A binder for the LPS-assembly lipoprotein from Rhizobiaceae faces a chemically mixed site. Its strands carry arginines and lysines beside small hydrophobic side chains, and its loops carry acidic groups. The problem is to cover this surface while repaying the cost of taking water away from its polar atoms.

The target sequence is MSLFDNTTIFRRQFFAAGGLCLLLLSGGCQVKPLYATDSQTDAALKSIEFSEATTRIELEVRNQLIFLTSGGAGEPANPEYDVELTIATRNIGVLLETSTDTPRAGRMVLKADFTLKKRSTGEVLKTGRRSSVALVDFSEQEFAKIRATRDAENRAARELAELIRADLASWLGR

The starting design, a 76-residue minibinder with two helices, is SIERIIRLTIRYLQLMAEVEIERREEREEHRQRRQQQLVTEEEEADFQRIMRMLEEERRRYRQRFLEKLREYLAAQ

The predicted pose of the binder on its target:
């Protein structure tokens, strides 16, 4: 068709409408979180020391939390807050039938209990419980079962860390 | 063969029973926490997401079962 046809006009209108929707979703976050209130909350989040992990999943959640709160700068030298973190795992439908060759997908539920404390006094400021879930891929891909499980664990741990960070930010920002 | 169909059906029923047990356990745990006034809005949202995930798994298992059943019936 010609260079000047209705398809070109519709694509620009559709692209502009799609761009507006994306801007609404992301633009709101850019405008709100970066103001002075968020800067004070960010500083408080960077002052959190997370408890030592006792399991691999706790370690993964802890590492994600450190990344999310520090922006990649690592743990604080002089933390103002302590967060005690305990993760329980429930594997739902992850058990594979021993009588079949086909790996079965399942789900993983992580449940975190966390306690925010003021380090100087030991005062409990907030307690919370969050849960995340990830599905193990049920596709026709065989045998990377350990890898598929670990990928699901990582996705669930990342989501859980994001939820915990949101709760901590909400409290610290009041 | 009929043996494969029977074995497939038993396996499907076992998987559905596992999912239903997990749904009941999640619902019971949540109910107990709600009775103790321990549930926040965030925890309620987490529970609803878990329940939706378990329902999605039921649908996926049913679809897989029907696909395999059709394969076995067509092979006769």
């Amino acid at each position: 068709m010609s260079l000047f046809d209705n398809t070109t006009i519709f694509r620009r209108q559709f692209f502009a409408a799609g761009g507006l929707c994306l801007l609404l979703l992301s633009g709101g976050c850019q405008v709100k979180p970066l103001y002075a209130t968020d800067s004070q909350t960010d500083a408080a989040l960077k002052s959190i020391e997370f408890s030592e992990a006792t399991t691999r999943i706790e370690l993964e959640v802890r590492n994600q939390l450190i990344f999310l709160t520090s922006g990649g700068a690592g743990e604080p030298a002089n933390p103002e807050y302590d967060v005690e973190l305990t993760i329980a795992t429930r594997n739902i439908g992850v058990l594979l039938e021993t009588s079949t060759d086909t790996p079965r997908a399942g789900r993983m539920v992580l449940k975190a209990d966390f306690t925010l404390k003021k380090r100087s006094t030991g005062e409990v400021l907030k307690t919370g419980r969050r849960s995340s879930v990830a599905l193990v891929d049920f596709s026709e891909q065989e045998f990377a079962k350990i890898r598929a499980t670990r990928d699901a664990e990582n996705r669930a741990a990342r989501e859980l860390a994001e939820l915990i960070r949101a709760d901590l930010a909400s409290w610290l920002g009041r | 063969s009929i043996e494969r169909i029977i074995r497939l059906t038993i396996r499907y029923l076992q998987l559905m029973a596992e999912v239903e047990i997990e749904r009941r356990e999640e619902r019971e745990e949540h109910r107990q926490r709600r009775q103790q006034q321990l549930v926040t809005e965030e925890e309620e949202a987490d529970f609803q997401r878990i329940m939706r995930m378990l329902e999605e798994e039921r649908r996926r298992y049913r679809q897989r079962f029907l696909e395999k059943l059709r394969e076995y019936l067509a092979a006769q």

All structures and effects described here come from a prediction model and may not match real binding. Each round mutates the baseline, meaning the best binder so far.

Round 1 changes valine 19 to isoleucine and arginine 49 to proline. Val19, in the binder's first helix, has no stable target contact; Arg49, in the second, hydrogen-bonds to the backbone of target Ser131 and forms a salt bridge with Glu159. The variant is predicted to engage the target less strongly than the baseline does, and is dropped. No reliable bound arrangement emerges. Proline could disrupt the helix as well as remove both interactions, but this round cannot separate the two mutations.

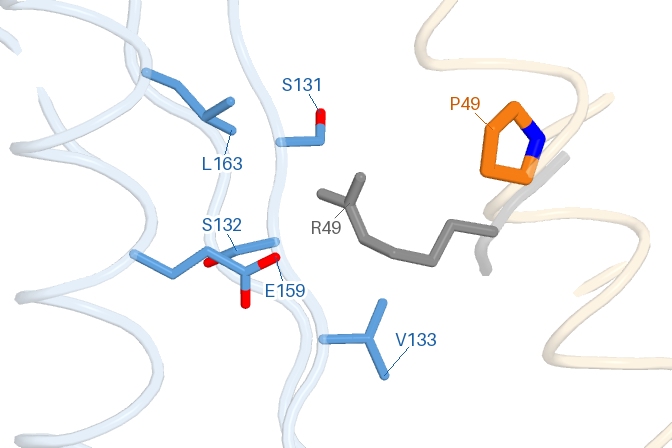
Arginine 49 to proline, with the old side chain in gray, the new in orange, and target residues including Ser131 and Glu159 in blue. Throughout, dashed lines are the polar contacts of just the one model drawn; the text goes by what most predictions agree on, which may be fewer bonds.

Round 2 changes methionine 53 to serine, in the second helix, where methionine rests against target Arg107, Val133 and Leu135. The bottom line is improved predicted binding, and this becomes the baseline. Serine keeps only the Val133 contact. Elsewhere, binder Glu22 pairs with target Arg107, binder Glu56 meets target Leu135, and binder Arg60 hydrogen-bonds to the backbone of target Val136. A smaller side chain may let its neighbours settle closer.

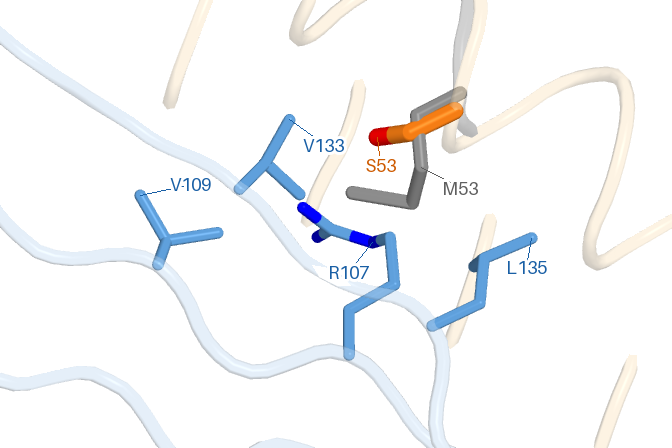
Methionine 53 to serine, with target Arg107, Val109, Val133 and Leu135.

Round 3 changes arginine 60 to tyrosine. Besides its bond to target Val136, this second-helix arginine lies against target Leu135 and Phe138. The mutation appears to impair modelled binding severely and is discarded. The variant cannot be placed with confidence, so its contacts are unknown. A rigid ring may be unable to reproduce arginine's flexible reach and polar interactions.

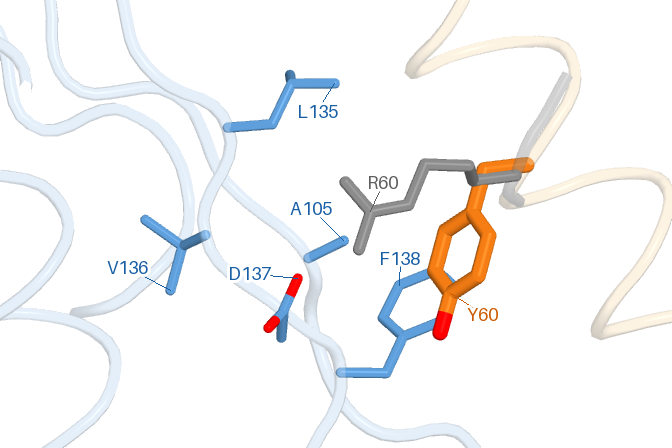
Arginine 60 to tyrosine, overlaid on the earlier design's pose, near target Leu135, Val136, Asp137 and Phe138.

Round 4 changes glutamate 18 to valine, at a first-helix position that forms a salt bridge with target Arg104. This is likely a wash for predicted binding, so Glu18 stays. Valine touches target Val94, and binder Glu57 and Tyr61 gain hydrogen bonds to the backbone of target Gly106, while binder Lys68 and Tyr72 lose contacts with target Asp101. The gains and losses plausibly cancel.

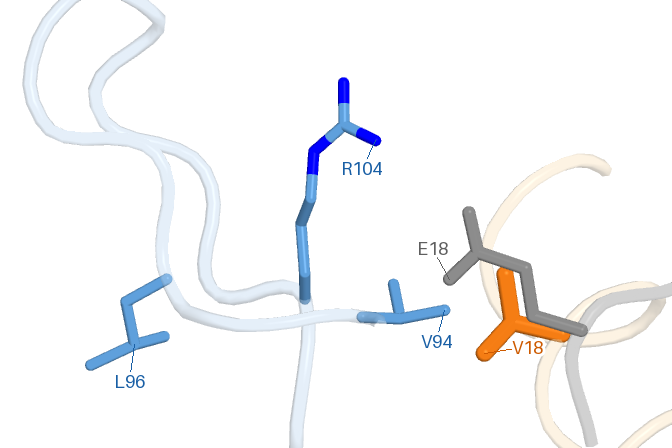
Glutamate 18 to valine, with target Val94, Leu96 and Arg104.

Round 5 changes glutamate 42 to glycine. Early in the second helix, the glutamate leans on target Arg130 and sits near the negative charge of target Asp167. The glycine variant is computed to engage the target more strongly than the baseline does, and is carried forward. Glycine only grazes Arg130. Relief of charge repulsion probably outweighs the lost packing.

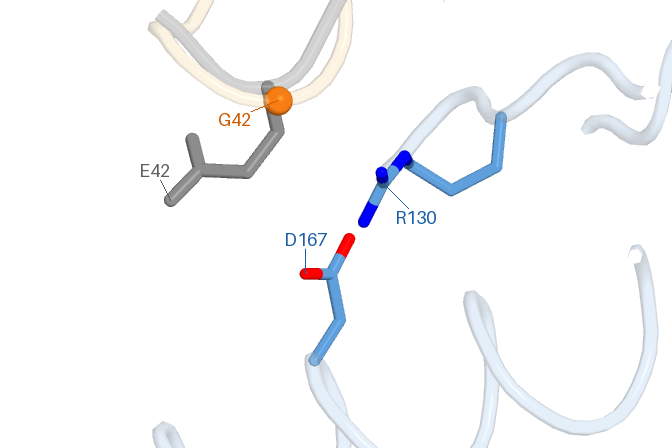
Glutamate 42 to glycine, with target Arg130 and Asp167.

Round 6 changes glutamate 57 to leucine, midway along the second helix, where glutamate forms salt bridges with target Arg104 and Arg107. The upshot is better predicted binding, and Leu57 joins the baseline. Leucine nestles among target Ile92, Ala105, Gly106, Arg107 and Leu135. The first helix also changes partners: binder Leu15, Glu18 and Glu22 lose contacts with target Arg104, while binder Leu15, Val19 and Glu22 gain them with target Pro103, Ile92 and Arg90, respectively. Burying nonpolar surface here seems worth more than salt bridges that compete with water.

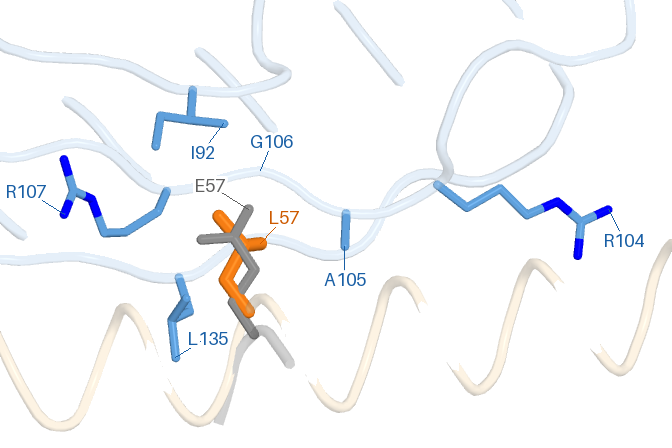
Glutamate 57 to leucine, with target Ile92, Arg104, Ala105, Gly106, Arg107 and Leu135.

Round 7 changes glutamine 37 to glycine, at a position in the binder's connecting loop with no lasting target contact. The mutation appears to have no real effect on computed binding and is not kept. Glycine also stays clear of the target, which fits the result. Binder Arg64 comes near the like charge of target Arg104 without evident cost.

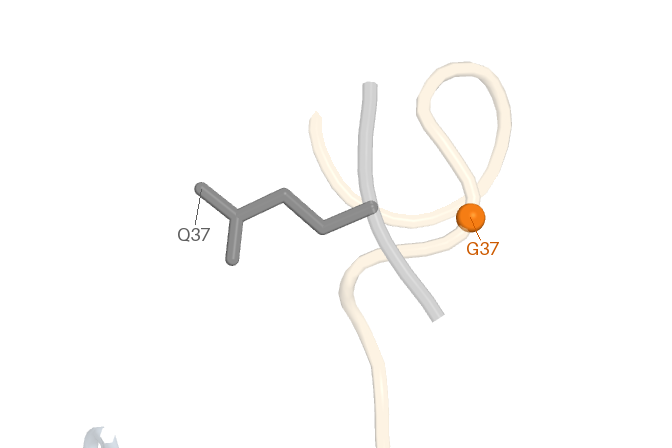
Glutamine 37 to glycine, with no target residue close enough to draw.

Round 8 changes arginine 33 to glutamine. Late in the first helix, the arginine lies against target Arg129, positive charge beside positive charge. The prediction is a likely wash, and the baseline stands. Glutamine keeps the packing without the repulsion, but binder Arg64 loses a salt bridge with target Asp137 and approaches target Arg104, which may offset the relief.

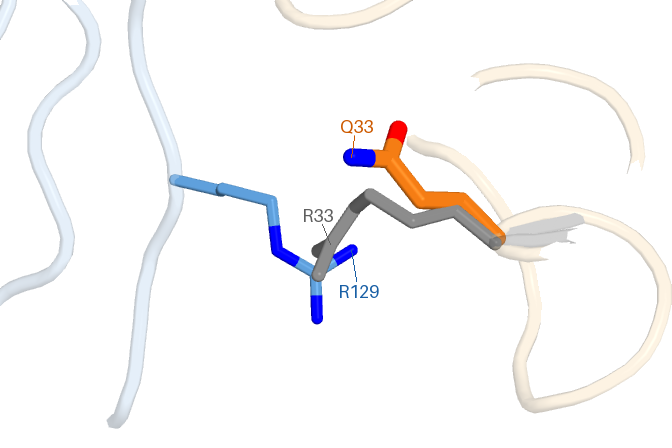
Arginine 33 to glutamine beside target Arg129, with the old binder overlaid on the new pose.

Round 9 changes valine 19 to isoleucine and threonine 40 to aspartate. Binder Val19 now touches target Ile92, while Thr40, in the binder's loop, has no steady partner. The double variant is predicted to engage the target more strongly than the baseline does, and both mutations are kept. Ile19 only brushes target Ile92, and Asp40 sits near the like charge of target Asp167, so local contacts do not explain the gain. Binder Arg4 gains a hydrogen bond to target Thr100, plus packing and a salt bridge with target Asp101. These may help, but neither mutation can be credited alone.

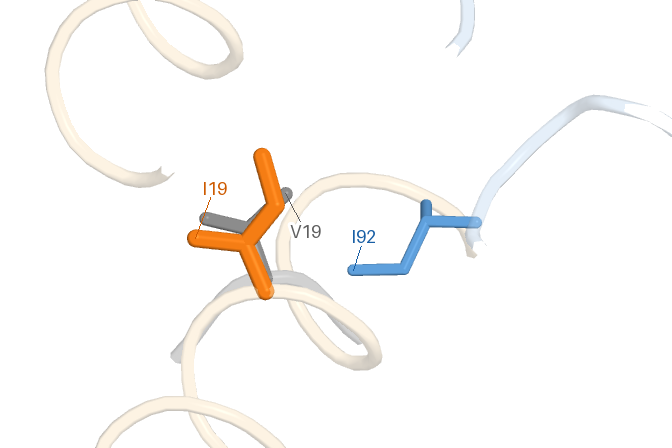
Valine 19 to isoleucine, with target Ile92.

Round 10 changes glutamate 22 to tryptophan. This first-helix glutamate rests on target Arg90 and Ile92 and forms salt bridges with Arg90 and Arg107. The bottom line is essentially unchanged predicted binding, so Glu22 remains. Tryptophan spreads over target Arg90, Asn91, Ile92 and Val109, and binder Tyr12 gains a bond to the backbone of target Asp101, while binder Arg4 and Arg7 lose contacts with that loop. Broader packing may compensate for the lost charge pairs.

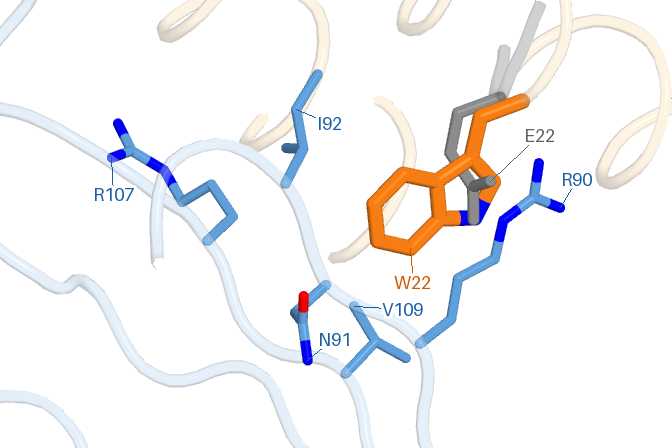
Glutamate 22 to tryptophan, with target Arg90, Asn91, Ile92, Arg107 and Val109.

Round 11 changes aspartate 46 to histidine. From the second helix, aspartate fits against target Arg130 and Ser131, forming a salt bridge with the former and a hydrogen bond to the latter's backbone. The mutation appears to weaken modelled binding greatly and is rejected. No trustworthy pose is found. A compact carboxylate can accept a backbone hydrogen bond while pairing with arginine, a double role that the larger, mostly neutral histidine probably cannot fill.

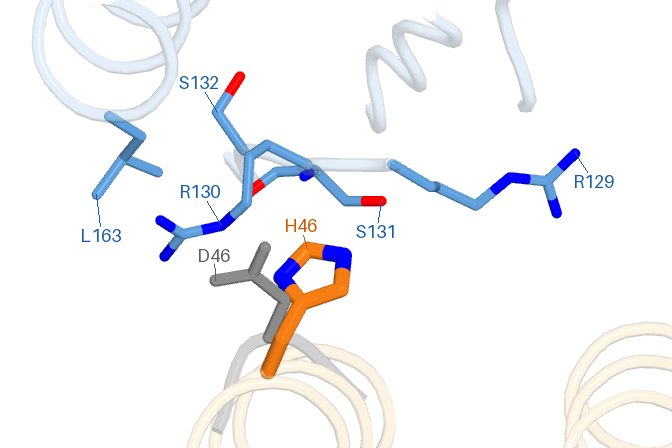
Aspartate 46 to histidine, overlaid on the earlier design's pose, near target Arg129, Arg130 and Ser131.

Round 12 changes leucine 54 to isoleucine, at a second-helix position lying against target Arg107. This is likely a large setback for predicted binding, and Leu54 stays. Isoleucine still touches Arg107, although distant binder Arg4 loses its hold on target Thr100 and Asp101. The contacts do not readily explain so large a drop. Branching nearer the backbone may shift how the helix sits.

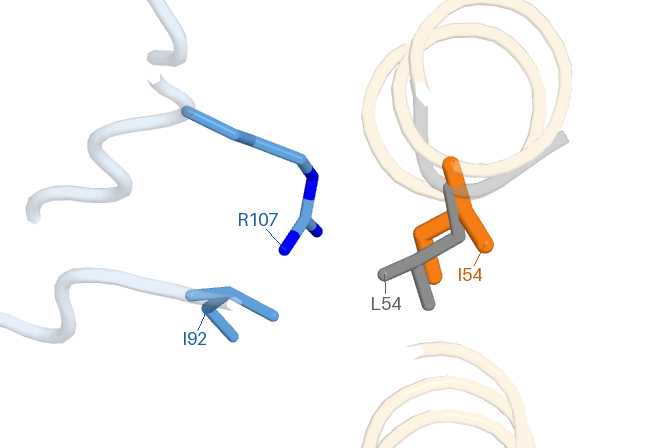
Leucine 54 to isoleucine, with target Ile92 and Arg107.

Round 13 changes arginine 60 to histidine. In this baseline, the arginine lies along target Leu135 and Asp137 and forms a salt bridge with the latter. The variant is expected to engage the target less strongly than the baseline does, and is set aside. Histidine touches target Ala105 instead, and binder Arg4 and Arg7 lose contacts with target Asp101. Together with the tyrosine result, this suggests that the position needs length and positive charge that neither ring supplies.

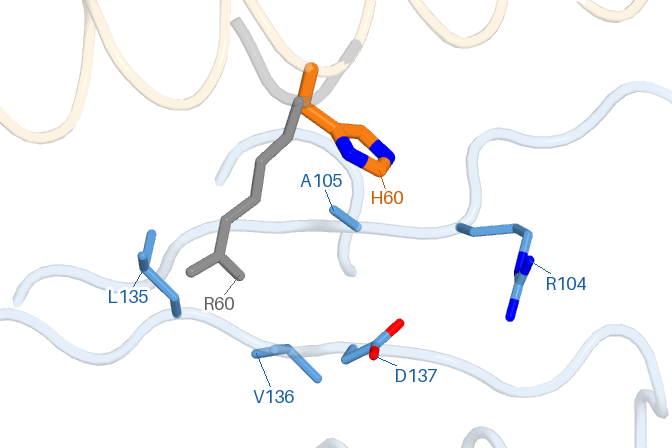
Arginine 60 to histidine, near target Ala105, Leu135 and Asp137.

Round 14 changes leucine 15 to isoleucine, where the first helix meets target Pro103. The net result is poorer computed binding, so Leu15 is retained. Isoleucine makes only glancing contact with target Thr102, and binder Arg4 and Arg7 lose contacts with the same loop. The two isomers are similarly hydrophobic, so shape is the likelier cause.

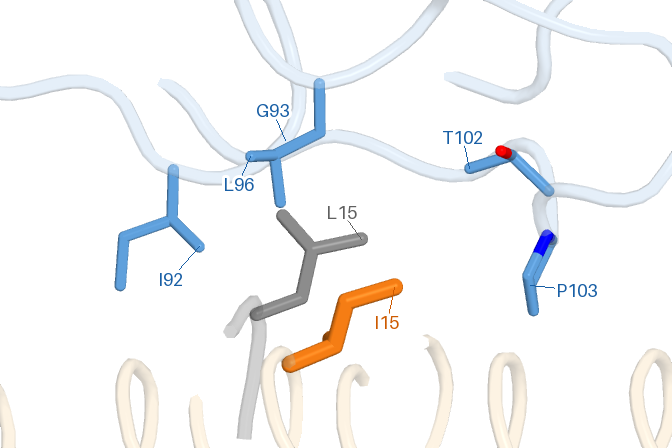
Leucine 15 to isoleucine, near target Ile92, Thr102 and Pro103.

Round 15 changes arginine 11 to tyrosine. This first-helix arginine pairs with target Glu97 and touches Thr102. The mutation appears to impair predicted binding and is not adopted. Tyrosine lies against target Pro103, and binder Arg4 and Arg7 again lose loop contacts. The ring's packing apparently does not repay the missing salt bridge.

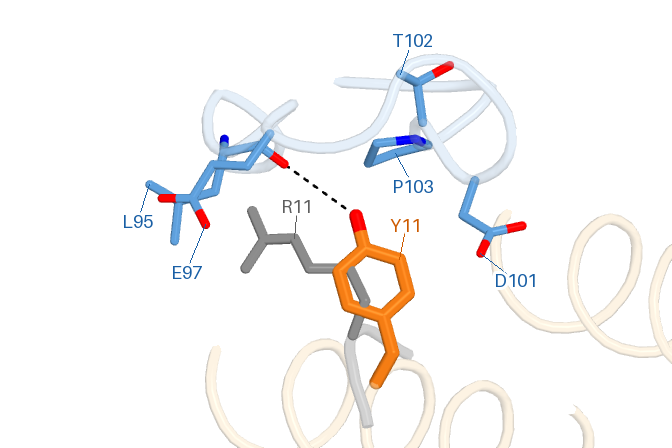
Arginine 11 to tyrosine, near target Glu97, Thr102 and Pro103.

Round 16 changes tyrosine 61 to isoleucine. From the second helix, tyrosine covers target Ile92, Pro103 and Ala105 and hydrogen-bonds to the Ala105 backbone. In the model this is likely a setback, and Tyr61 stays. Isoleucine touches target Val94 instead, as does binder Leu15, while binder Arg4 loses its loop contacts. A shorter side chain without a hydroxyl presumably cannot replace either the broad packing or the hydrogen bond.

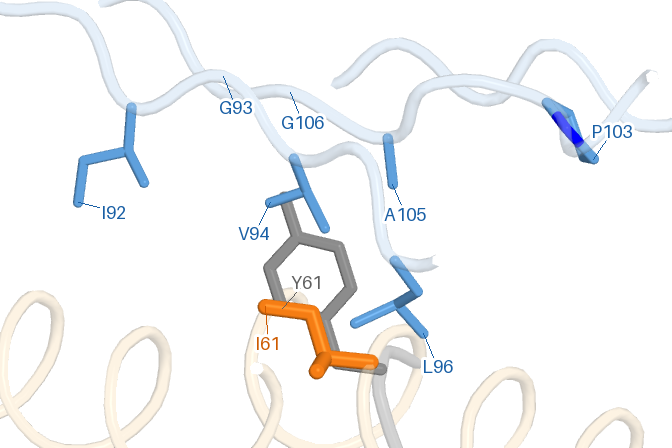
Tyrosine 61 to isoleucine, near target Ile92, Val94, Pro103 and Ala105.

Round 17 changes lysine 68 to arginine. Late in the second helix, lysine bonds to the backbone of target Thr100, touches Thr102 and pairs with Glu140. The variant is predicted to engage the target about as strongly as the baseline does, and is not carried forward. Arginine keeps the salt bridge but loses the threonine contacts and nears target Arg104. New packing of binder Leu8 and Arg11 against target Pro103 may balance this.

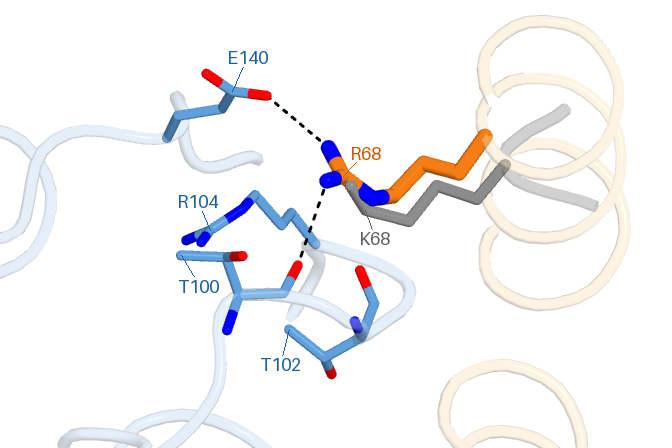
Lysine 68 to arginine, with target Thr100, Thr102, Arg104 and Glu140.

The best design overall is the baseline from round 9, which ranks far above the start and has a confidently predicted interface. It carries methionine 53 to serine, glutamate 42 to glycine, glutamate 57 to leucine, valine 19 to isoleucine and threonine 40 to aspartate.

Its sequence is SIERIIRLTIRYLQLMAEIEIERREEREEHRQRRQQQLVDEGEEADFQRIMRSLEELRRRYRQRFLEKLREYLAAQ

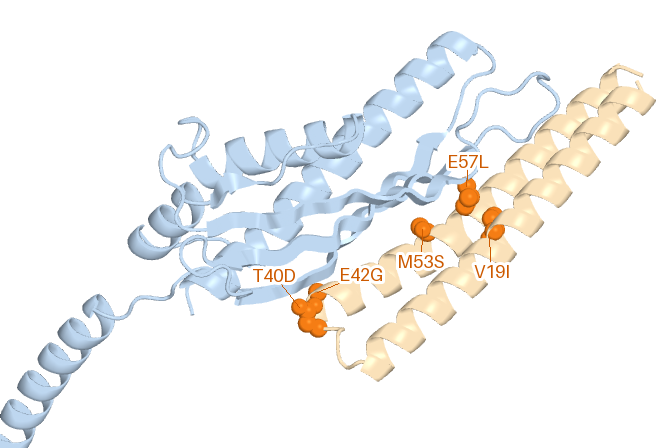
The whole final complex, with the target in pale blue, the binder in pale orange, and side chains that differ from the start as orange spheres.

For this target, the predictions favor a nonpolar centre surrounded by well-placed charges. On the binder, the centre calls for leucine at 57 over the target's Ile92, Ala105 and Leu135 patch, tyrosine at 61 for packing and a backbone hydrogen bond, and leucines at 15 and 54 against target Pro103 and Arg107. A small residue suits binder position 53, where serine hydrogen-bonds to target Arg107 in the final design. Around the centre, the favored charges are binder Asp46 facing target Arg130 and Ser131, binder Arg60 facing target Asp137, and binder Arg11 facing target Glu97. Binder positions 18, 22, 33, 37 and 68 tolerate the substitutions tried.

The predictions argue against giving the binder glutamate at 42 or 57, methionine at 53, isoleucine at 15, 54 or 61, or the tested rings in place of the charges at 11, 46 and 60. Proline at 49 is also suspect, although it is never tested alone.